# Nanobody substitutions against a Rhizobium BON domain protein

The target is a BON domain-containing protein from an unclassified Rhizobium, possibly just one domain of it: MFVNDIIPIGDDALSVAVRNRLQLELGLSHEAVRATVASGVVTLKGRLGSSGTREAAGATVASVRGVRRVVNDISTARTLGRFF

The starting binder is a 126-residue nanobody: QVQLVESGGGLVQAGGSLRLSCAVSGRTSSTKTMGWFRQAPGKEREFVAGILWRVGLTYVADSAKGRFTISRDNAKNSVYLQMDSLKPEDTALYYCAAAKKNIYGPDIPAEDFDYWGQGTQVTVSS

Folding the sequences together gives this model.
Amino acid sequence: MFVNDIIPIGDDALSVAVRNRLQLELGLSHEAVRATVASGVVTLKGRLGSSGTREAAGATVASVRGVRRVVNDISTARTLGRFF
Amino acid sequence: QVQLVESGGGLVQAGGSLRLSCAVSGRTSSTKTMGWFRQAPGKEREFVAGILWRVGLTYVADSAKGRFTISRDNAKNSVYLQMDSLKPEDTALYYCAAAKKNIYGPDIPAEDFDYWGQGTQVTVSS
């Protein structure tokens, strides 16, 4: 029986595709970056060590077929590796 | 926190060009996505173009594709909208907007933007 998957069953499939792409292309586990999908809009949350990796995650997800928009809410908490 | 000041609007003949500017000041490190919106009388504010500040990736709404280009100048903390092949239906109040998050896509709702300018009027006469 379907609920919320009537018209865009693709949200569940899209969530899998996004997660697979993040893992395969960037090595980012679901523990590091969480992706939630609603109506083709992907929200990324999590904590990464660099803004470059955060931007790569956003661009990678935005390239997945079926993604309408990405909101990249990943934080880049600087650790003891910051320059001082 | 963040202040946005638009300029460059005005009256132009159909087929003409205008370049809008948006000067960004204040806590500019908190601005990750810049956008242009427009609002014609009696209509809701609509997305025109966006740019991811750090990486320079751009998006343009379908209604402006091929005619409008968004760009940035990091040294001047400024964002530009080059508007070519202007039509009377482009007449609107144009707003610069900034978001604290990186937002990807050619149609971003106004609610995703945190800071707004006061707008600059563009009027295209036939």
């Amino acid at each position: 029986m379907f609920v919320n998957d009537i018209i865009p069953i693709g949200d569940d499939a899209l969530s899998v595709a996004v997660r697979n792409r993040l893992q395969l292309e960037l090595g980012l586990s679901h523990e590091a970056v969480r992706a939630t999908v609603a109506s083709g809009v992907v929200t990324l949350k999590g904590r990464l060590g660099s803004s470059g990796t955060r931007e790569a995650a956003g661009a990678t997800v935005a390239s997945v077929r079926g993604v309408r928009r990405v909101v990249n809410d990943i934080s880049t908490a600087r650790t003891l590796g910051r320059f001082f | 926190q963040v202040q946005l000041v638009e300029s460059g609007g005005g009256l132009v003949q159909a087929g003409g060009s205008l370049r809008l500017s948006c000067a960004v000041s204040g806590r500019t490190s908190s601005t990750k996505t810049m956008g242009w919106f427009r609002q014609a009388p009696g209509k809701e504010r609509e997305f025109v173009a966006g740019i991811l500040w750090r990486v320079g990736l751009t998006y343009v709404a379908d209604s402006a594709k091929g005619r409008f280009t968004i760009s940035r100048d990091n040294a001047k903390n400024s964002v530009y909208l080059q508007m070519d092949s202007l039509k009377p239906e482009d007449t609107a109040l144009y707003y610069c907007a900034a978001a604290k998050k990186n937002i990807y896509g050619p149609d971003i709702p106004a609610e995703d933007f945190d800071y707004w300018g006061q707008g600059t009027q563009v009027t295209v006469s036939s």

The site spans a helical face of the target (S51, R54, E55, G58, A59, A62) and a strand (R69, V70, V71, N72) flanked by loop residues R68 and D73. Numbering runs sequentially along each chain, without an antibody scheme.

Every structure and outcome here is a computed prediction, untested by experiment. Each round modifies the current lead, initially the starting nanobody, and its substitutions are kept only if the variant does better. Substitutions always refer to the binder.

## Round 1: Y104W/P109A

In CDR3, Y104 rests against target G58, A59, A62, V70 and N72, hydrogen-bonding to N72 and, backbone to backbone, to V70. P109 lies against target R69. What happens with tryptophan and alanine?

Result: The pair is predicted to diminish binding sharply, and no reliable pose emerges. Tryptophan may be too bulky here, or alanine may loosen the loop.

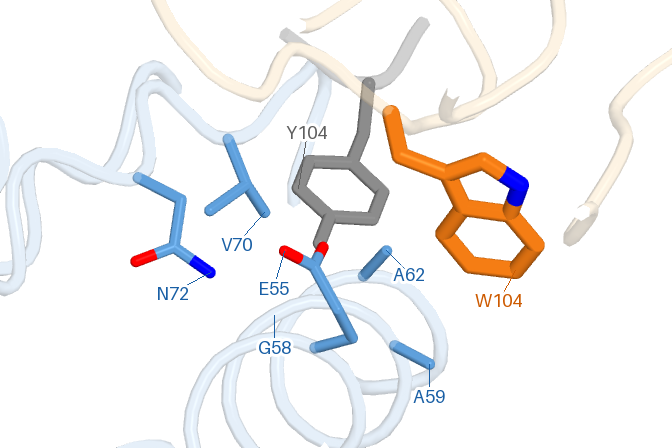
Y104W beside target E55, G58, A59, A62, V70 and N72, with the old side chain gray, the new one orange and target residues blue. Dashes in these pictures mark polar contacts in a single prediction; the text goes by what most predictions agree on, which may be fewer bonds.

## Round 2: V55S/N102P

V55 in CDR2 leans on target E55. N102 in CDR3 hydrogen-bonds to that glutamate and pairs its backbone with target N72. How do serine and proline compare?

Result: They are predicted to boost binding, and both enter the lead. S55 hydrogen-bonds to target E55, while P102 keeps the backbone bond and packs against target R54 and N72. Binder K32 is no longer close to the like-charged target R54. A polar partner for the glutamate and a stiffer loop could both help.

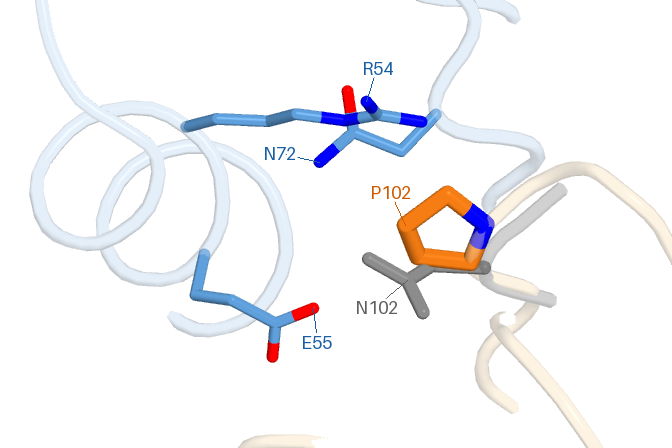
N102P with target R54, E55 and N72.

## Round 3: I103V/I108P

Both of these CDR3 isoleucines lie against target R69. What do valine and proline do in their place?

Result: The effect is predicted to be strongly deleterious, with no dependable pose. Valine offers less surface to the arginine, and proline may distort the loop, though neither is tested alone.

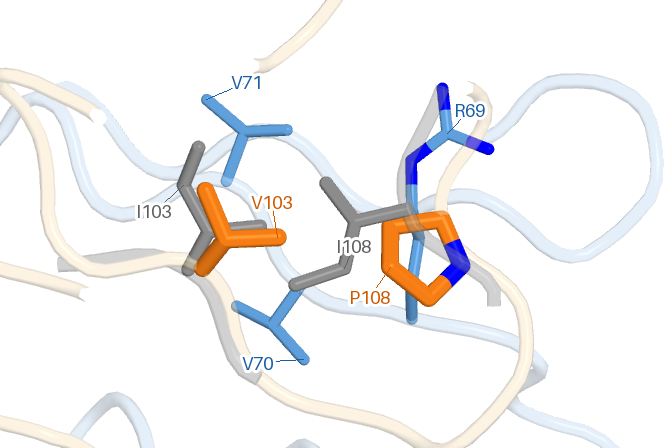
I103V and I108P near target R69, V70 and V71.

## Round 4: R54D/Y59W/D112T

In CDR2, binder R54 contacts target S51, E55 and F84, and Y59 grazes target A62. D112 in CDR3 forms a salt bridge with target R69. How does this triple substitution fare?

Result: It is predicted to diminish binding greatly, leaving the pose uncertain. Placing an acid near target E55 and removing the salt bridge are both plausible costs.

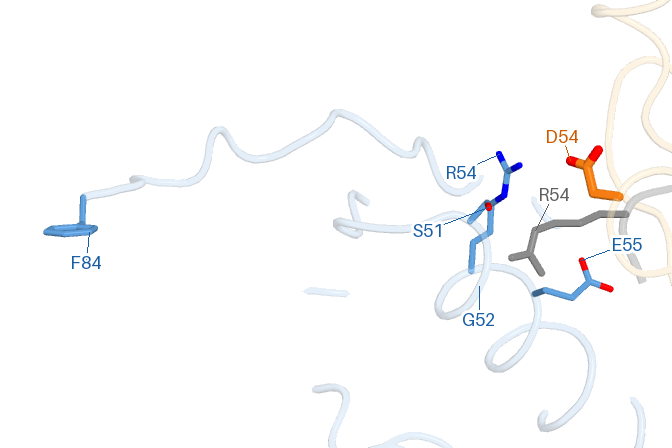
Binder R54D among target S51, G52, R54, E55 and F84.

## Round 5: R54S/P102Q/D112L

Binder R54 meets target S51, E55 and F84, P102 sits against target R54 and N72, and D112 pairs with target R69. What follows from serine, glutamine and leucine?

Result: The set is predicted to be deleterious. S54 hydrogen-bonds to target E55 and Q102 to target N72, but L112 only brushes target R69 and V71. Y104 loses its hydrogen bond to N72, I108 leaves R69, and K32 again nears target R54. These losses apparently outweigh the new bonds.

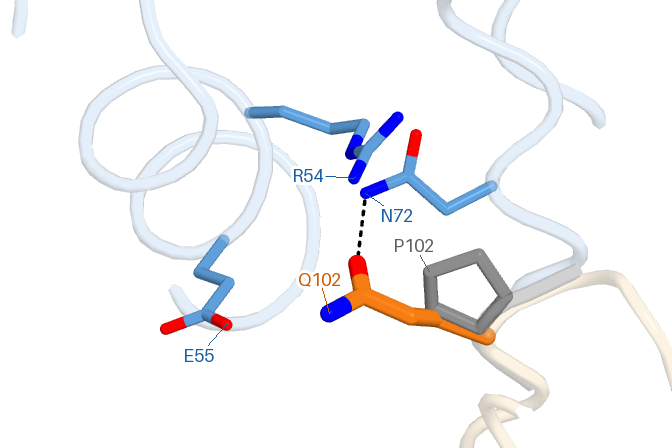
P102Q with target R54, E55 and N72.

## Round 6: L57R

L57 in CDR2 has no persistent contact with the target. What does an arginine do here?

Result: Arginine is predicted to diminish binding. It only skims target A59, while binder K32 comes close to target R54. The added charge finds no partner in this pose, and repulsion nearby may contribute.

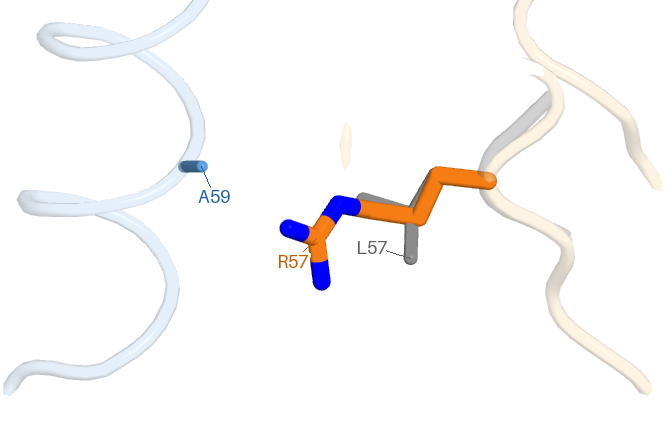
L57R beside target A59.

## Round 7: K32G

K32 in CDR1 lightly touches target R54. What if its side chain is removed?

Result: The substitution is predicted to be beneficial and joins the lead. G32 makes no lasting contact, so the gain probably comes from taking a positive charge away from the target's arginine.

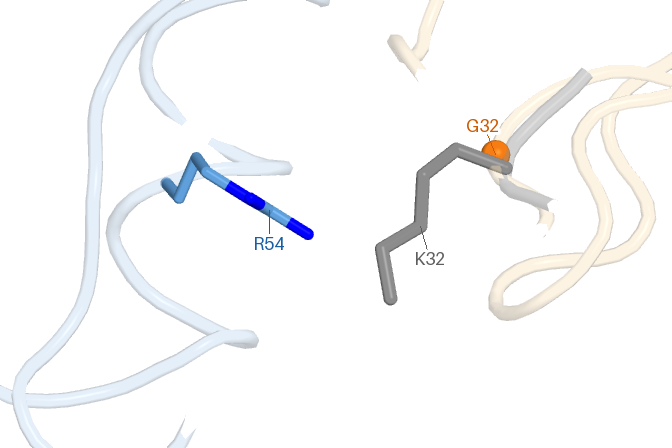
K32G beside target R54.

## Round 8: S29F/I103M/I108V

S29 in CDR1 has no regular target contact, whereas I103 and I108 rest on target R69. How do phenylalanine, methionine and valine perform?

Result: Together they are predicted to diminish binding. The nanobody adopts a different pose, with M103 against target G52 and neither F29 nor V108 steadily engaged. The isoleucines may have helped hold the earlier orientation.

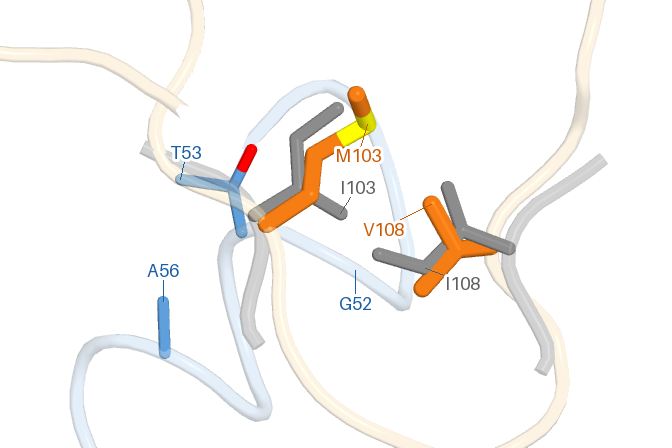
I103M and I108V near target G52, T53 and A56, with the old binder laid onto the new pose.

## Round 9: R54M/S55G/Y104L

Binder R54 lies against target S51, S55 hydrogen-bonds to target E55, and Y104 spans the target's helix and strand. What comes of methionine, glycine and leucine?

Result: This combination is predicted to be highly deleterious, and the complex cannot be modelled with confidence. It removes hydrogen-bonding side chains along with an aromatic ring, so the cause cannot be narrowed to one position.

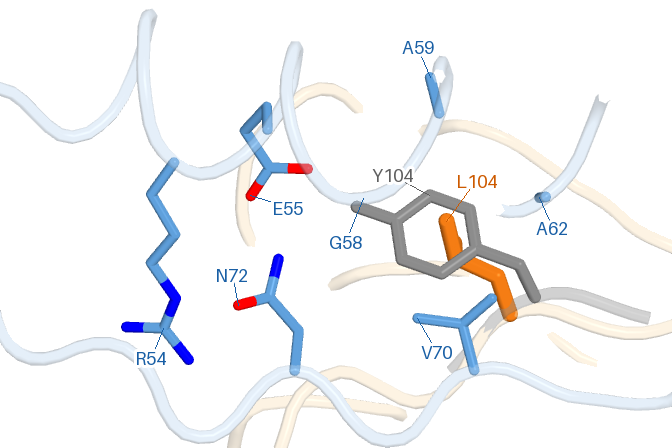
Y104L amid target R54, E55, G58, A59, A62, V70 and N72.

## Round 10: Y104M

Y104 covers target G58, A59 and A62 and bonds to V70 and N72. How does a flexible, nonpolar methionine compare?

Result: Methionine alone is predicted to diminish binding severely, with no trustworthy pose. The small helix residues probably leave a surface that suits a flat ring, and methionine also lacks tyrosine's hydroxyl.

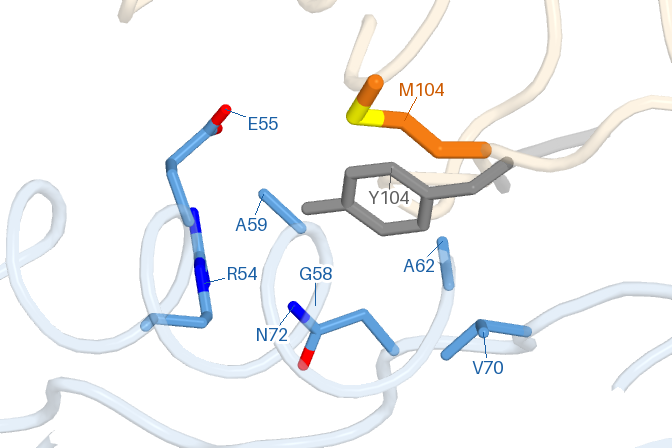
Y104M amid target R54, E55, G58, A59, A62, V70 and N72.

## Round 11: Y59L/P109E

Binder Y59 just reaches target A62, and P109 rests on target R69. What is the effect of leucine and glutamate?

Result: The pair is predicted to be strongly deleterious. E109 stays against R69 and forms a salt bridge with target R68, D107 also engages R68, and K101 reaches target V71. However, I103 and I108 leave R69, and L59 has no steady contact. The contacts do not readily explain so large a drop, though proline may help shape the loop.

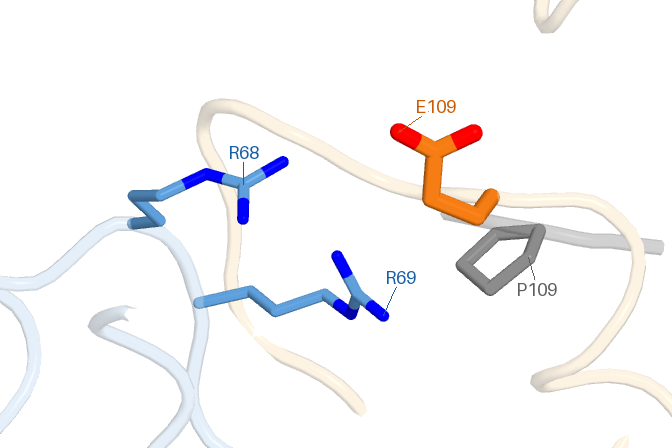
P109E with target R68 and R69.

## Round 12: P102G/P106D

P102 packs and pairs its backbone with target N72, while P106, also in CDR3, grazes target R68. What happens when both prolines are replaced?

Result: The exchange is predicted to diminish binding greatly, and no clear pose is found. A more flexible CDR3 may struggle to align with the target's strand.

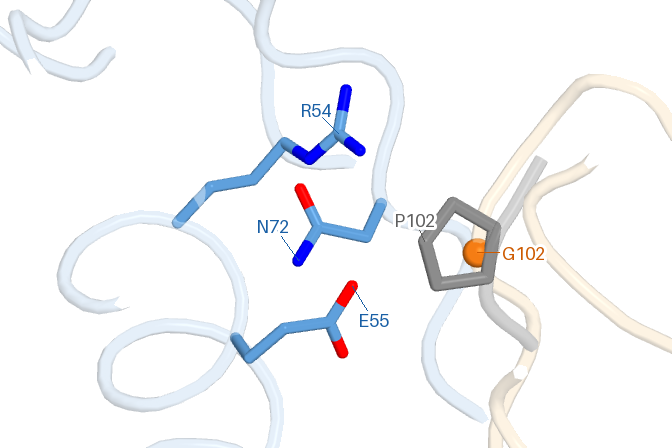
P102G with target R54, E55 and N72.

## Round 13: P102Y/Y104Q/D112S

P102 sits on target N72, Y104 bridges helix and strand, and D112 pairs with target R69. How do tyrosine, glutamine and serine fare?

Result: They are predicted to be deleterious. Y102 packs and hydrogen-bonds with target R54, and binder L52 meets target E55. Q104 keeps the bonds to V70 and N72 and adds one to the E55 backbone, but packs only against G58. S112 disengages, I103 and I108 leave R69, and K101 stops packing on target D73. The added polar contacts seem unable to replace the lost packing and salt bridge.

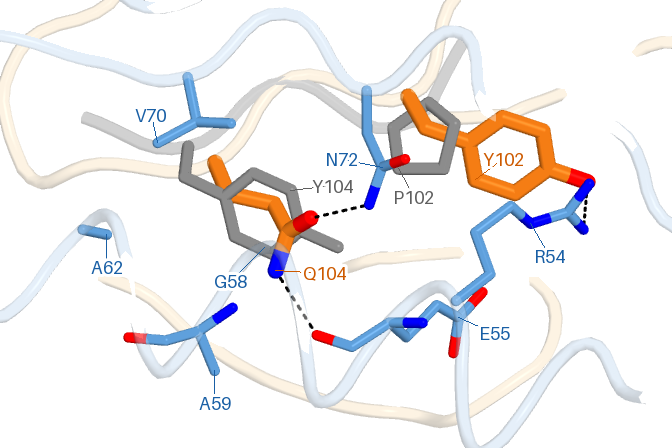
Y104Q and P102Y with target R54, E55, G58, A59, A62, V70 and N72.

## Round 14: Y104N

Y104 reaches across to target A59 and A62 while bonding to V70 and N72. What does a short, polar asparagine do?

Result: It is predicted to diminish binding sharply. N104 retains target G58 and V70, including the backbone bond, but loses A59, A62 and N72. The pose shifts and I108 leaves target R69. Backbone pairing appears insufficient without a side chain that fills this space.

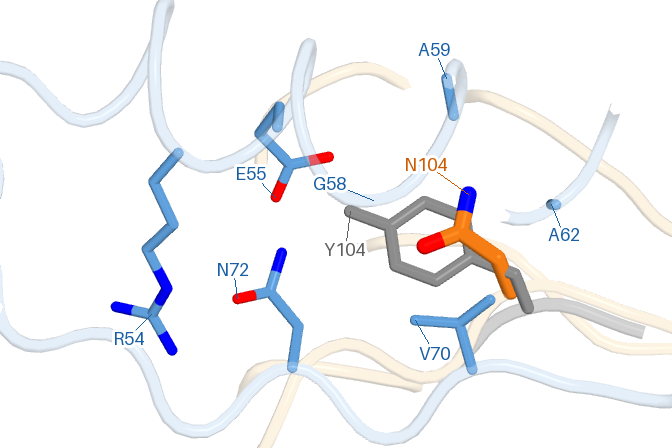
Y104N amid target R54, E55, G58, A59, A62, V70 and N72.

## Round 15: K101R/I103W

K101 in CDR3 packs against target D73 and forms a salt bridge with it, and I103 contacts target R69. What is the effect of larger side chains at both?

Result: The effect is predicted to be severely deleterious, with no reliable pose. Arginine preserves the charge, so crowding along the strand is a possible cause.

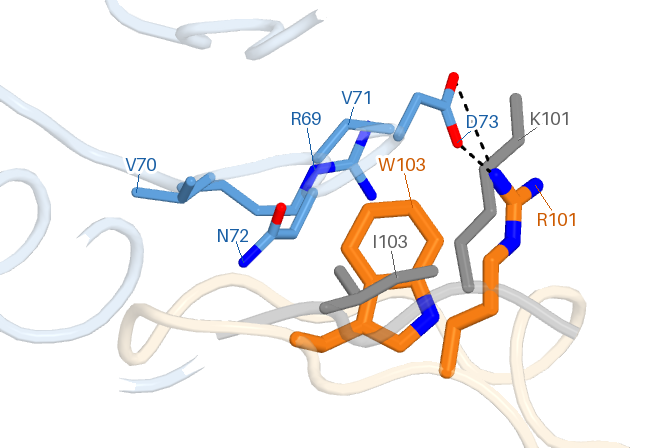
I103W and K101R along target R69, V70, V71, N72 and D73.

## Round 16: I103P/Y104G/P109L

I103 and P109 lie against target R69, and Y104 sits between helix and strand. How does CDR3 respond to proline, glycine and leucine?

Result: The trio is predicted to diminish binding greatly, and the binder cannot be placed confidently. Glycine removes the ring's packing, while moving the prolines probably reshapes the loop.

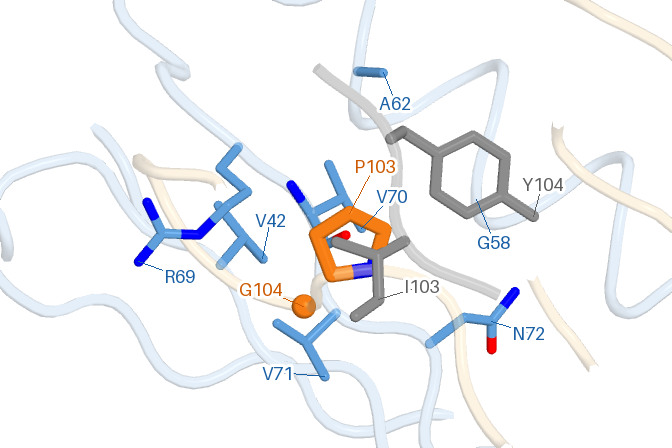
Y104G and I103P near target V42, G58, A62 and R69 to N72, with the variant laid onto the earlier design's pose.

## Round 17: L57R/K101L/P106T

L57 has no consistent contact, K101 forms a salt bridge with target D73, and P106 brushes target R68. What do arginine, leucine and threonine bring?

Result: The combination is predicted to boost binding, and all three enter the lead. R57 forms a salt bridge with target E55, L101 packs against target V71 and D73, and T106 makes no steady contact. Y104 gains contact with E55 and D107 pairs with target R68, while binder R54 leaves target S51 and both isoleucines leave R69.

L57R alone was predicted to be deleterious in round 6, when K32 was still present and the arginine did not pair with E55. Its value may depend on its surroundings, and no single substitution can be credited here.

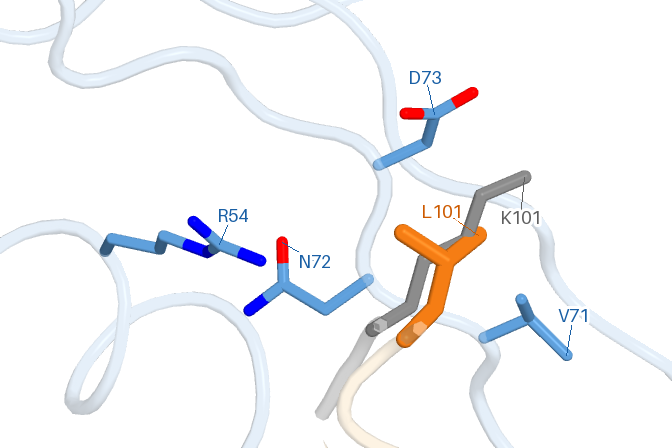
K101L with target R54, V71, N72 and D73.

## Round 18: L52F/L101M/D107P

L52 in CDR2 skims target E55, and L101 rests on target V71 and D73. D107 forms a salt bridge with target R68 and a backbone hydrogen bond to R69. How do phenylalanine, methionine and proline compare?

Result: They are predicted to be highly deleterious, leaving no dependable pose. Proline removes both the charge and the backbone NH at 107, a plausible cause, though the other substitutions may contribute.

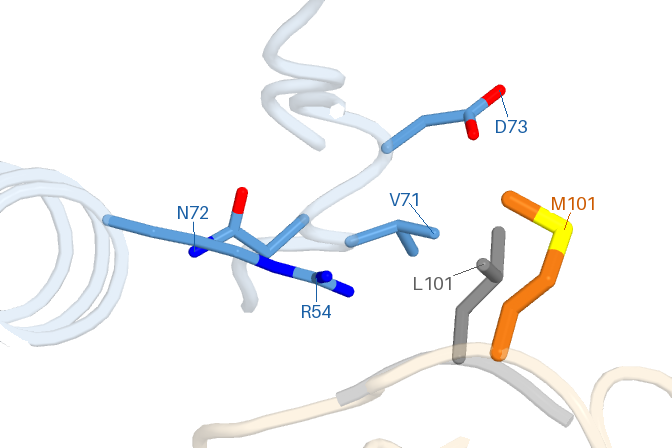
L101M near target R54, V71, N72 and D73, with the variant laid onto the earlier design's pose.

## Round 19: R57N/Y104F

R57 forms a salt bridge with target E55. Y104 now hydrogen-bonds to target E55 and N72 as well as packing between helix and strand. What happens with asparagine and phenylalanine?

Result: The pair is predicted to diminish binding severely, and the pose is unresolved. The ring remains, but the hydroxyl and the positive charge that could partner E55 are both gone, and their effects cannot be separated.

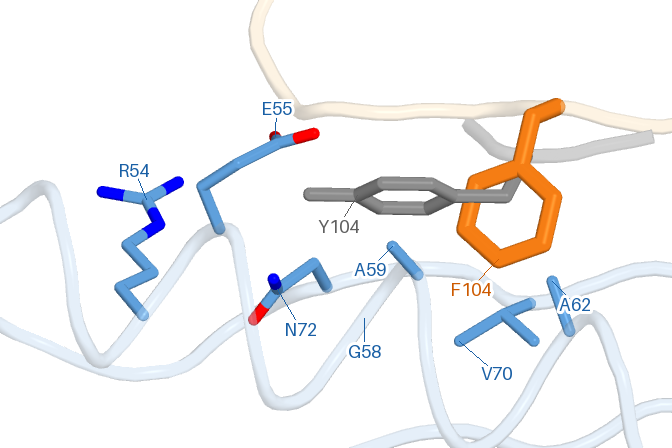
Y104F near target R54, E55, G58, A59, A62, V70 and N72, with the variant laid onto the earlier design's pose.

## The best design and what the target favors

The best design comes from round 17 and carries K32G/V55S/L57R/K101L/N102P/P106T: QVQLVESGGGLVQAGGSLRLSCAVSGRTSSTGTMGWFRQAPGKEREFVAGILWRSGRTYVADSAKGRFTISRDNAKNSVYLQMDSLKPEDTALYYCAAAKLPIYGTDIPAEDFDYWGQGTQVTVSS

It is predicted to bind far better than the starting nanobody, with moderate confidence in the modelled interface.

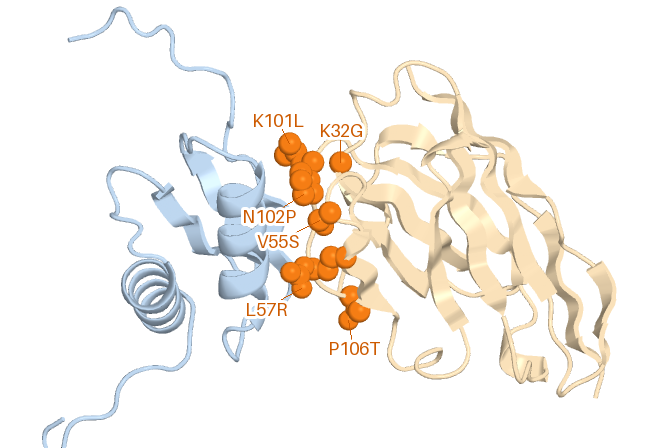
The whole final complex, with the target pale blue, the binder pale orange and side chains that differ from the start as orange spheres.

The predictions favor a CDR3 whose backbone pairs with target V70 and N72, with tyrosine at 104 covering G58, A59 and A62 and hydrogen-bonding to E55 and N72. Every variant replacing that tyrosine does worse, although only methionine and asparagine are tested alone. Beside it, the favored design has proline at 102 against target R54 and N72, and nonpolar leucine at 101 against V71 and D73.

Around this core, the models favor complementary polar groups: serine at 55 and arginine at 57 for target E55, and aspartates at 107 and 112 for target R68 and R69, with P109 also resting on R69. Most of these preferences rest on combined substitutions.

The predictions argue against a positive charge at binder 32 near target R54, against replacing Y104, and, less directly, against disturbing I103, I108 or the prolines at 102 and 109. A new salt bridge or hydrogen bond is no guarantee of better predicted binding when packing elsewhere is lost.